# Stepwise mutations in a minibinder against Helicobacter RsfS

The target is the ribosomal silencing factor RsfS from Helicobacter.

Target sequence: MTDDMLHNAQNLAQAVKDILDSKKAESIEIIDVANKGYLSQFVVIATAMAGKHALSLLHYLKEDLKARNVRFYAVDEESEDWIIIDLGEVIVHIFTENHRKKYNIEEFLAKTFKENVNI

Starting binder sequence: SIIAKLEALIEIFKTLIKFVSNSLKKYPNSKEYTKMYKKLKRLLKKAKELLKEARAEAKAAGLN

Folding the sequences together gives this model.
Amino acid sequence: MTDDMLHNAQNLAQAVKDILDSKKAESIEIIDVANKGYLSQFVVIATAMAGKHALSLLHYLKEDLKARNVRFYAVDEESEDWIIIDLGEVIVHIFTENHRKKYNIEEFLAKTFKENVNI
Amino acid sequence: SIIAKLEALIEIFKTLIKFVSNSLKKYPNSKEYTKMYKKLKRLLKKAKELLKEARAEAKAAGLN
């Protein structure tokens, strides 16, 4: 049976954070992007220790959340340095540390897409 | 530097466009993915134009 609490976007974002934390992801942030023109209400960002760890984190998210009937709309795992997961109202980004620093993704997400090109 | 910032931004847009494009293969009738795809493509083009301008300005300054 679907956990009705996970139909709420905030609760889904928190469940993602809790799973990632339990599996030793670091620097886990939930960012509210509802008014910034993104596809979701929340984005969860986390740092993996290495590419193998990033893929392991994806595995654990799939195992837990699919068992609780959360739909995975899309997954990009082509590069283990940056994994993107679309859960609908929550999008998850898993980076290795070097890639997270390179893109400064938190600053990017604090703005609308248009604001990012206003330099 | 402004050039480094624009280069990172372009890579972000390229990655997101690839993600949305692959999602559209699974959900080709999604109006939301289509709208996002078009927005990202337009903003990527703008970012590339800004990078070209920034590089030209840096070159002109270096000629002084």
């Amino acid at each position: 049976m679907t956990d009705d609490m996970l139909h709420n976007a905030q609760n889904l974002a928190q469940a993602v954070k809790d799973i990632l934390d339990s599996k030793k992801a670091e620097s886990i942030e939930i960012i509210d992007v509802a008014n910034k023109g993104y596809l979701s209400q929340f984005v969860v960002i986390a740092t993996a220790m290495a590419g193998k760890h990033a893929l392991s984190l994806l595995h654990y998210l799939k195992e837990d959340l699919k068992a609780r009937n959360v739909r995975f709309y899309a997954v990009d795992e082509e590069s283990e340095d940056w994994i993107i997961i679309d859960l609908g109202e929550v999008i998850v980004h898993i980076f290795t540390e070097n890639h997270r620093k390179k893109y400064n993704i938190e600053e990017f997400l604090a703005k609308t897409f248009k604001e990012n090109v206003n330099i | 530097s402004i050039i480094a910032k624009l280069e990172a931004l372009i890579e972000i847009f390229k990655t997101l466009i690839k993600f949305v494009s692959n999602s559209l293969k699974k959900y080709p009738n999604s109006k939301e993915y289509t709208k996002m795809y078009k927005k990202l493509k337009r903003l990527l083009k703008k970012a590339k134009e800004l990078l070209k301008e920034a590089r030209a300005e840096a070159k002109a300054a270096g000629l002084n």

The structures and binding changes described here all come from computational prediction, not measurement.

## Step 1: E32→R

Predicted binding by the E32→R variant far surpasses that of the starting sequence. In the binder's second helix, the glutamate only grazes target L39. Arginine lies against L39, hydrogen-bonds to its backbone and forms a salt bridge with target D86, so the gain plausibly comes from replacing a negative charge with a positive one near that aspartate. Elsewhere, binder E11 gains polar contacts with target K102 and Y103, and binder K39 with the backbone of target K36, while binder L9 and F13 lose some packing. This variant becomes the parent sequence for the next mutation.

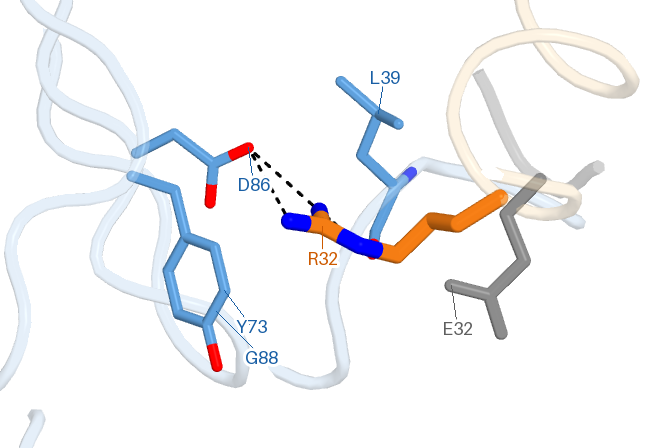
E32→R, with the old side chain in gray, the new one in orange, and target L39, Y73, D86 and G88 in blue. In every panel, a dashed line is a polar contact in that particular model; only those that persist from model to model count as bonds in the text.

## Step 2: L16→S

If L16→S is engineered into the parent sequence, the target is expected to find it a much looser partner. The leucine, in the first helix, rests against target F108, whereas serine makes no lasting contact. Binder I12 also loses target W82, and binder E11 loses its polar contacts. A small hydroxyl side chain probably leaves this hydrophobic patch underfilled, and L16 stays.

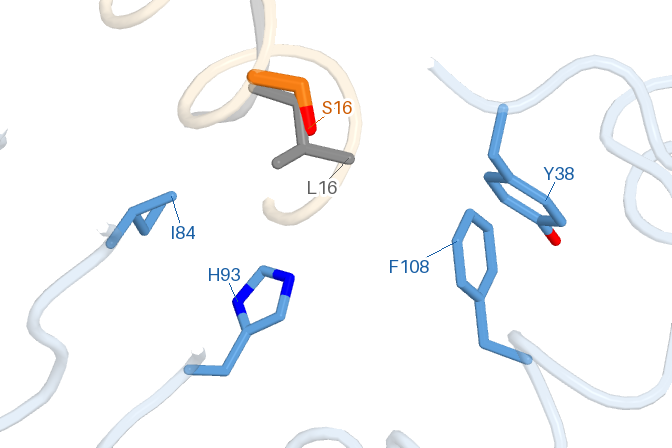
L16→S with target Y38, I84, H93 and F108.

## Step 3: R42→T

The R42→T variant's predicted engagement with the target remains steady. Neither arginine nor threonine at this second-helix position holds a contact with RsfS, which may be why removing the charge costs so little. The parent sequence is unchanged.

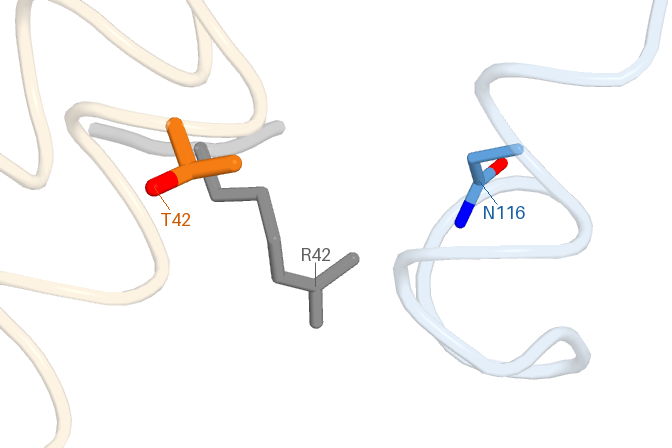
R42→T with target N116.

## Step 4: Y33→V

Compared with the parent sequence, Y33→V produces much looser modelled binding. The tyrosine extends from the second helix to touch target L39 and hydrogen-bond to target D86. Valine keeps the L39 contact but has neither the reach nor the hydroxyl for D86. Among other shifts, binder R32 loses its salt bridge too. Losing both links to the aspartate is the likely cost, and Y33 is retained.

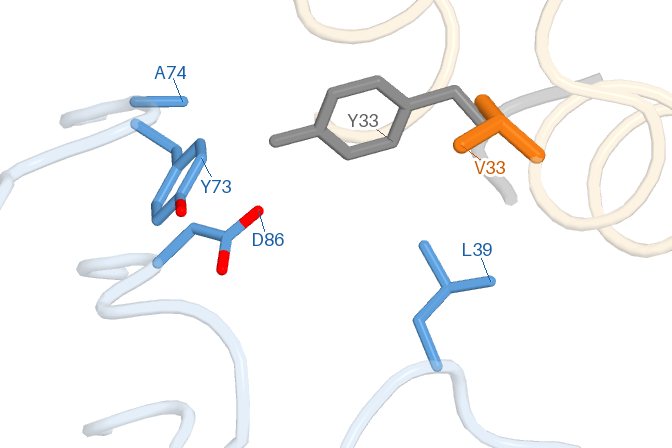
Y33→V with target L39, Y73, A74 and D86.

## Step 5: L9→I

The binder with L9→I is predicted to outbind the parent sequence. Both isomers sit against target F108 from the first helix, and the only other change is that binder Y27 loses a hydrogen bond to the backbone of target Y73. The contacts do not explain the gain. I9 joins R32 in the parent sequence.

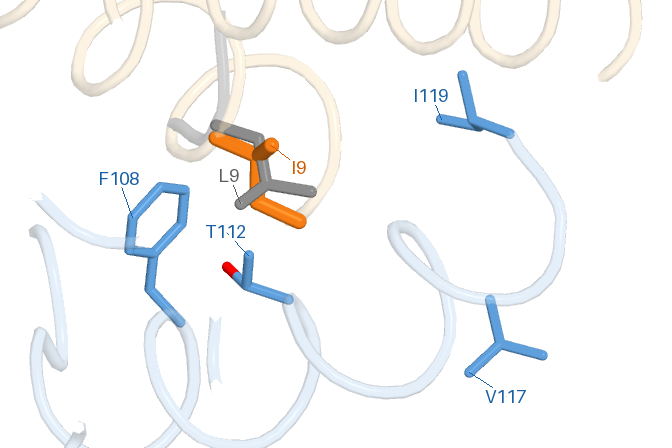
L9→I with target F108, T112, V117 and I119.

## Step 6: F19→A

Computed binding by the F19→A variant trails far behind that of the parent sequence. This first-helix phenylalanine lies across the target's strands, touching A74, V75, D76, I84 and D86. With alanine, the binder cannot be placed reliably, so there are no new contacts to interpret. Presumably a methyl group cannot cover the broad surface that the ring does. F19 stays.

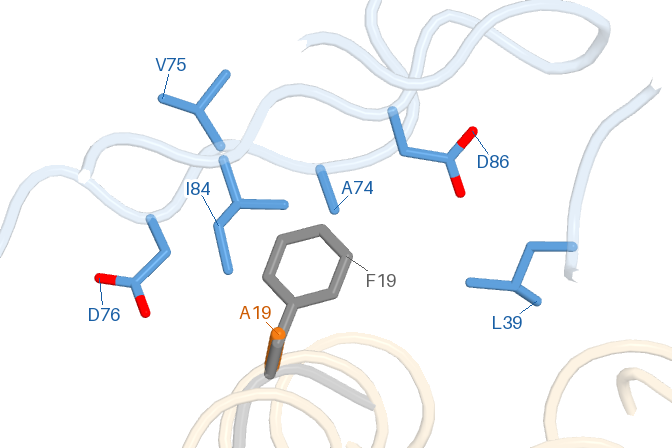
F19→A, laid onto the parent sequence's pose, with target L39, A74, V75, D76, I84 and D86.

## Step 7: I12→W

With I12→W in the binder, the target is predicted to find it a far looser partner. The first-helix isoleucine nestles among target W82, Y103, I105 and F108. Tryptophan trades Y103 for target H93, while binder L16 loses F108 and binder Y27 lets go of target R71 and Y73. Such distant changes suggest that the bulky ring shifts the whole binder, and the mutation is dropped.

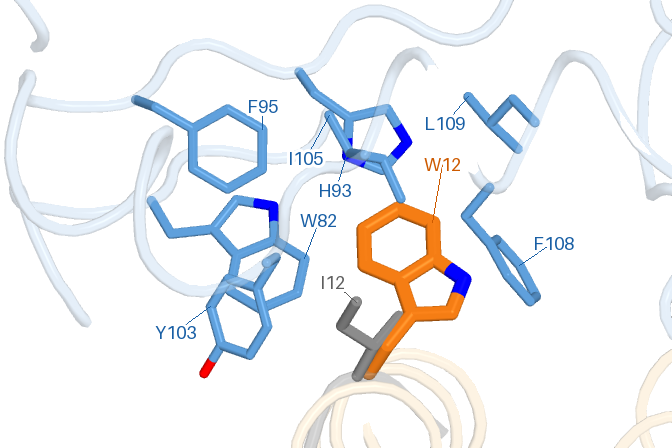
I12→W with target residues including W82, H93, Y103, I105 and F108.

## Step 8: R32→L

The R32→L variant's modelled engagement with the target fades sharply. Leucine still touches target L39, but it can form neither the hydrogen bond to that residue's backbone nor the salt bridge with target D86. Hydrophobic contact alone appears insufficient here, and R32 remains.

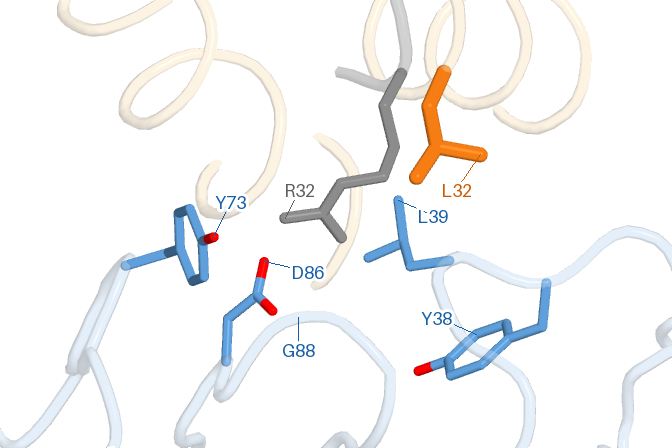
R32→L with target Y38, L39, Y73, D86 and G88.

## Step 9: Y27→W

Relative to the parent sequence, Y27→W produces roughly equivalent predicted binding. From the binder's loop, tyrosine leans on target Y73 and hydrogen-bonds to target R71. Tryptophan keeps the aromatic contact and bonds to the Y73 backbone instead. It looks like an even exchange, and the parent sequence keeps Y27.

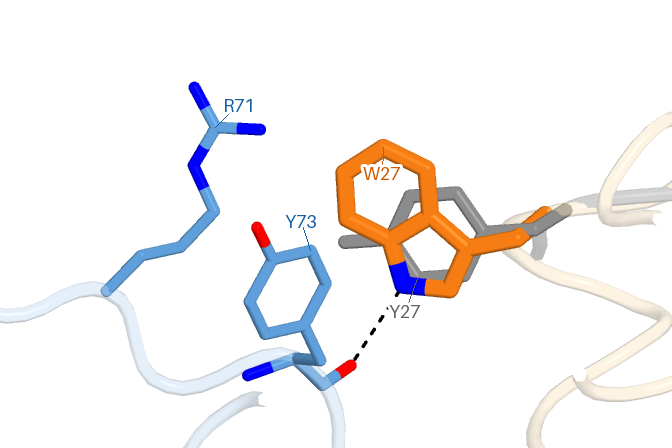
Y27→W with target R71 and Y73.

## Step 10: L16→V

The binder with L16→V underperforms the parent sequence in the prediction. Valine loses leucine's contact with target F108 and only brushes target Y38. New contacts from binder K5, L6 and I9 with the target's C-terminal region do not compensate. Taken with the larger loss for serine, this suggests that position 16 needs reach as well as hydrophobicity. L16 is kept.

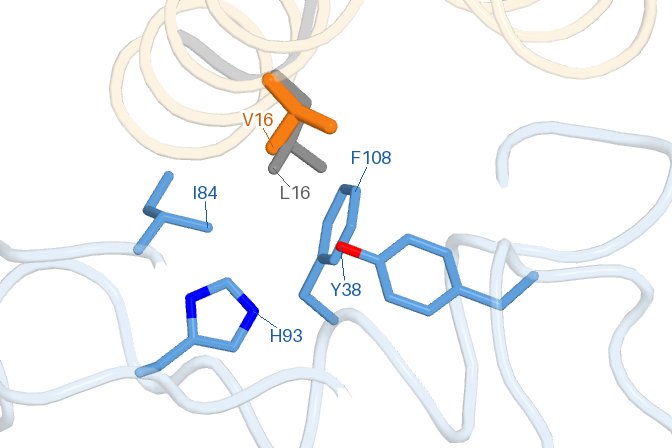
L16→V with target Y38, I84, H93 and F108.

## Step 11: R42→P

Predicted binding by the R42→P variant resembles that of the parent sequence. Like arginine and threonine, proline makes no persistent target contact here. Proline usually strains a helix, so this result should not be read as evidence that folding is unaffected. It is not carried forward.

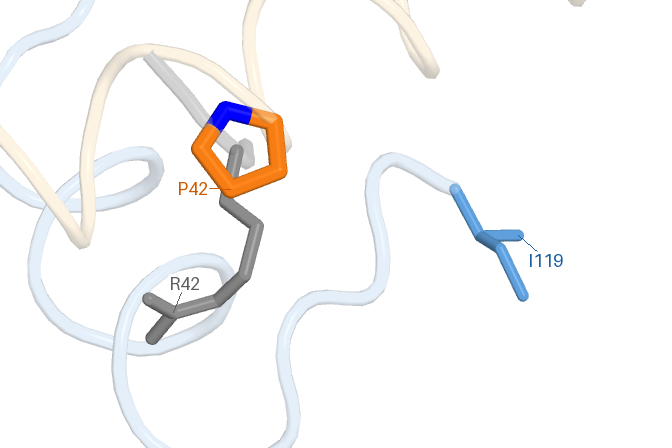
R42→P with target I119.

## Step 12: L43→S

If L43→S is introduced, the target is expected to find the binder an essentially unchanged partner. This second-helix leucine only skims target T112 and I119, and serine makes similarly faint contact with target V117. There seems to be little interface packing to lose. The parent sequence stands.

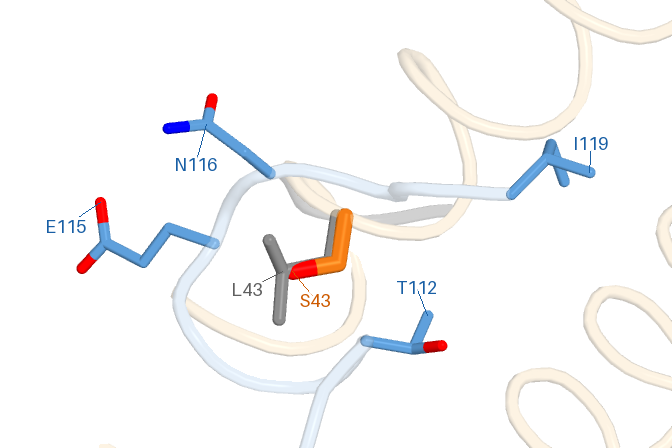
L43→S with target T112, E115, N116 and I119.

## Step 13: F13→V

The F13→V variant's computed engagement with the target holds about level. Both side chains contact target F108 from the first helix, and binder Y27 regains its hydrogen bond to the backbone of target Y73. The ring appears dispensable at this position, but valine offers no clear advantage and is not adopted.

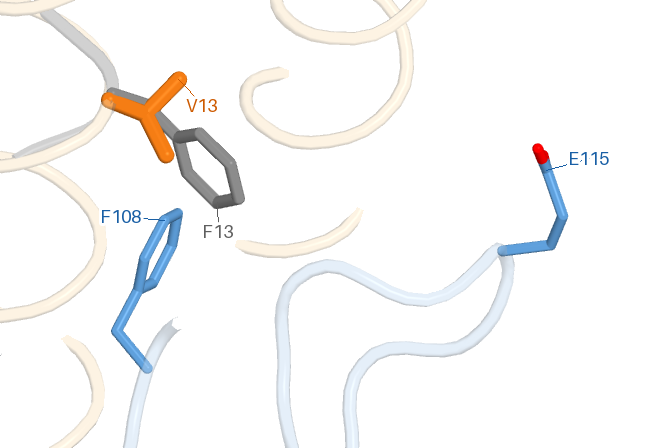
F13→V with target F108 and E115.

## Step 14: I12→K

Set against the parent sequence, I12→K produces far looser predicted binding. Isoleucine sits among target W82, Y103, I105 and F108, whereas the lysine variant yields no trustworthy arrangement of the complex. The likely problem is the cost of burying a charge in those nonpolar surroundings. Together with tryptophan, this points to a site selective for both size and polarity. I12 stays.

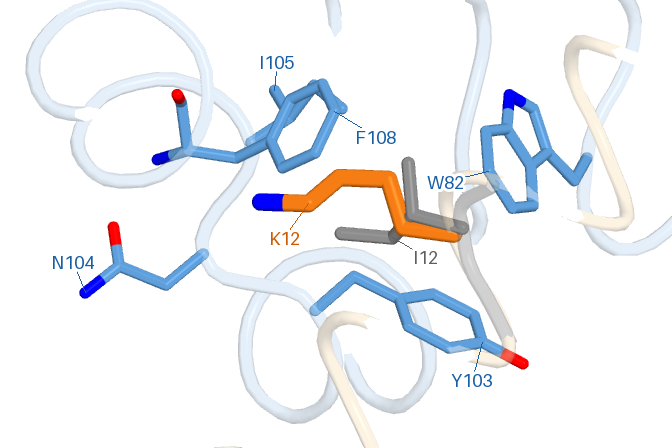
I12→K, laid onto the parent sequence's pose, with target W82, Y103, N104, I105 and F108.

## Step 15: M36→Q

The binder with M36→Q is predicted to roughly match the parent sequence. Glutamine preserves this second-helix methionine's contacts with target Y38 and L39, reaches target F113 and hydrogen-bonds to the backbone of target G37. Binder L6, L43 and L50 also gain contacts with the target's C-terminal tail. The additions bring no net benefit, perhaps because the amide must shed water to make its bond. M36 is retained.

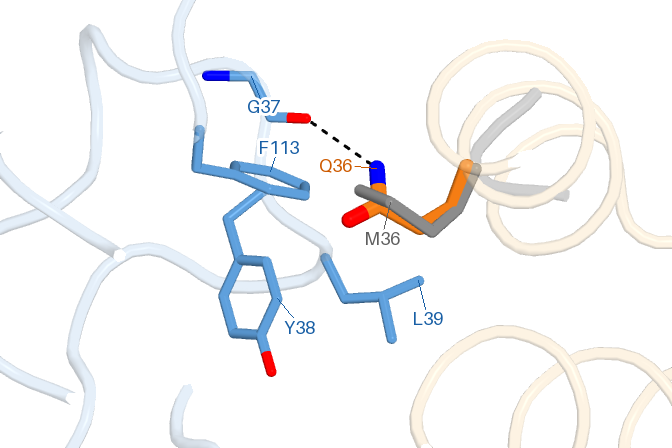
M36→Q with target G37, Y38, L39 and F113.

## Step 16: T15→L

Modelled binding by the T15→L variant falls far short of that of the parent sequence. The first-helix threonine touches target W82, and leucine adds target I84, so the local contacts do not explain the loss. Farther away, binder Y27 comes off target Y73 and binder R32 picks up target G88, hinting that the larger side chain changes how the binder sits. T15 stays.

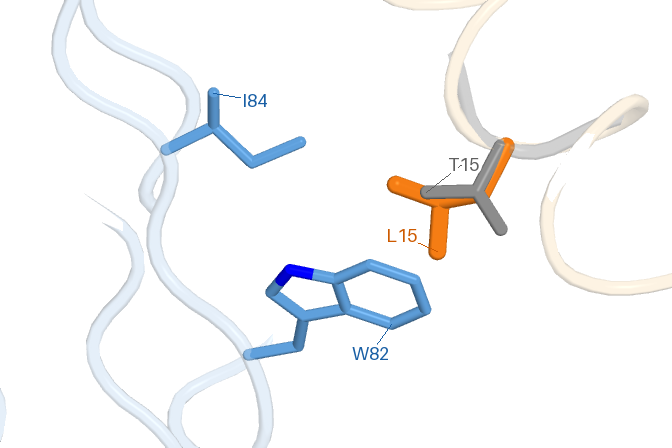
T15→L with target W82 and I84.

## Step 17: F19→Y

If F19→Y is built into the binder, the target is predicted to find it a much looser partner. Tyrosine keeps all of phenylalanine's partners and adds target L39, while binder R32 again bonds to the backbone of target G88. No lost contact accounts for the result. One possibility is that the hydroxyl is buried without a good hydrogen-bonding partner. The parent sequence keeps F19.

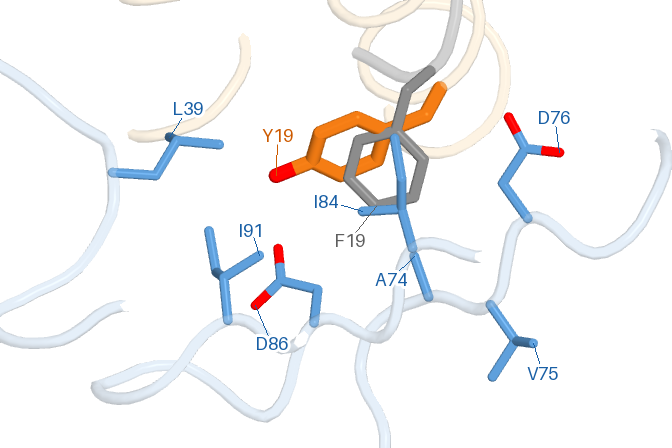
F19→Y with target residues including L39, A74, D76, I84 and D86.

## Step 18: K39→G

The K39→G variant's engagement with the target is expected to fade. The second-helix lysine hydrogen-bonds to the backbone of target K36, and glycine holds no contact in its place. The missing bond may explain the drop, although glycine's low helix propensity could contribute. K39 remains.

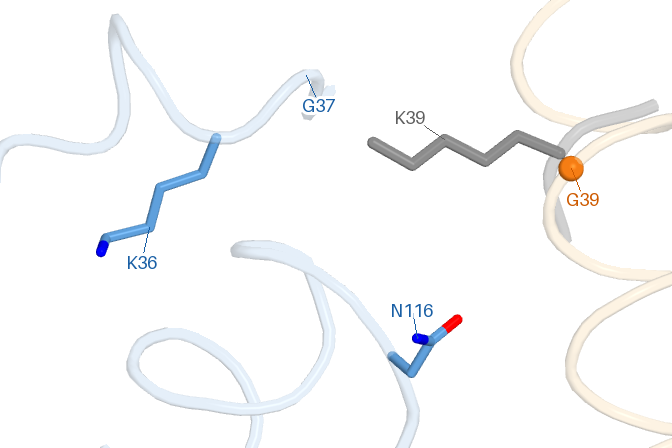
K39→G with target K36, G37 and N116.

## Step 19: R32→M

Compared with the parent sequence, R32→M produces much looser computed binding. Methionine is long and flexible and still meets target L39, but it loses the backbone hydrogen bond and the salt bridge with target D86. New contacts from binder I2, K5 and L6 with target I119 do not make up the difference. As with leucine, the inference is that arginine's charged, hydrogen-bonding tip is what matters, and R32 stays.

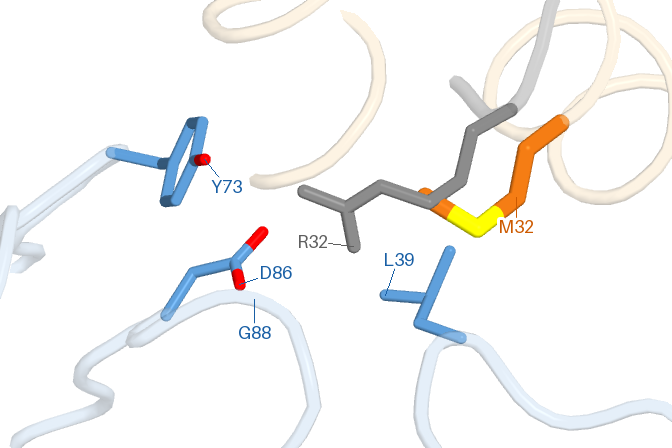
R32→M with target L39, Y73, D86 and G88.

## The final design: E32→R and L9→I

The highest-ranked design carries E32→R and L9→I. Its interface is modelled with confidence, and its predicted binding is far better than that of the starting sequence.

Final binder sequence: SIIAKLEAIIEIFKTLIKFVSNSLKKYPNSKRYTKMYKKLKRLLKKAKELLKEARAEAKAAGLN

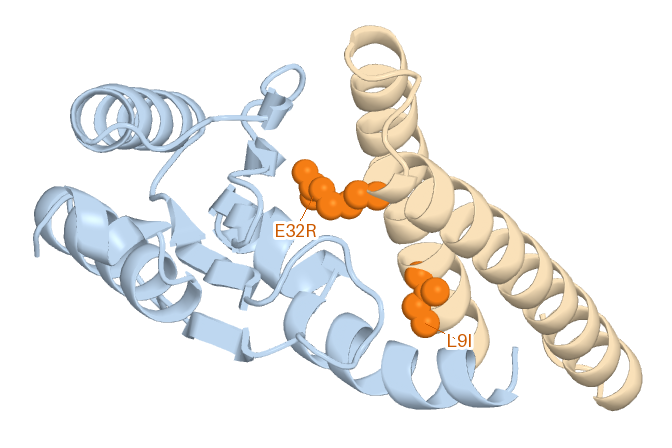
The final complex, with the target in pale blue, the binder in pale orange, and the side chains from E32→R and L9→I as orange spheres.

## What RsfS wants from a binder

Along the binder's first helix, the predictions favor closely fitted side chains. Phenylalanine at 19 covers the target's strands, isoleucine at 12 fits among target W82, Y103, I105 and F108, and leucine at 16 reaches F108. Isoleucine is preferred to leucine at 9, as is threonine at 15. The changes to avoid are shortening 16 or 19, enlarging 12 or 15, and adding a charge at 12 or a hydroxyl at 19.

Along the second helix, they favor specific polar contacts: arginine at 32 and tyrosine at 33, both engaging target D86 and L39, and lysine at 39 reaching the backbone of target K36. Nonpolar replacements at 32 or 33 rank much lower, as does glutamate at 32.

Binder positions 13, 27, 36, 42 and 43 tolerate the substitutions tried, although those at 13, 27 and 36 all preserve the existing packing. Extra contacts with target G88 or the C-terminal tail are not in themselves a sign of improvement. The predictions favor a binder that keeps its hydrophobic side chains snugly seated while holding on to target D86.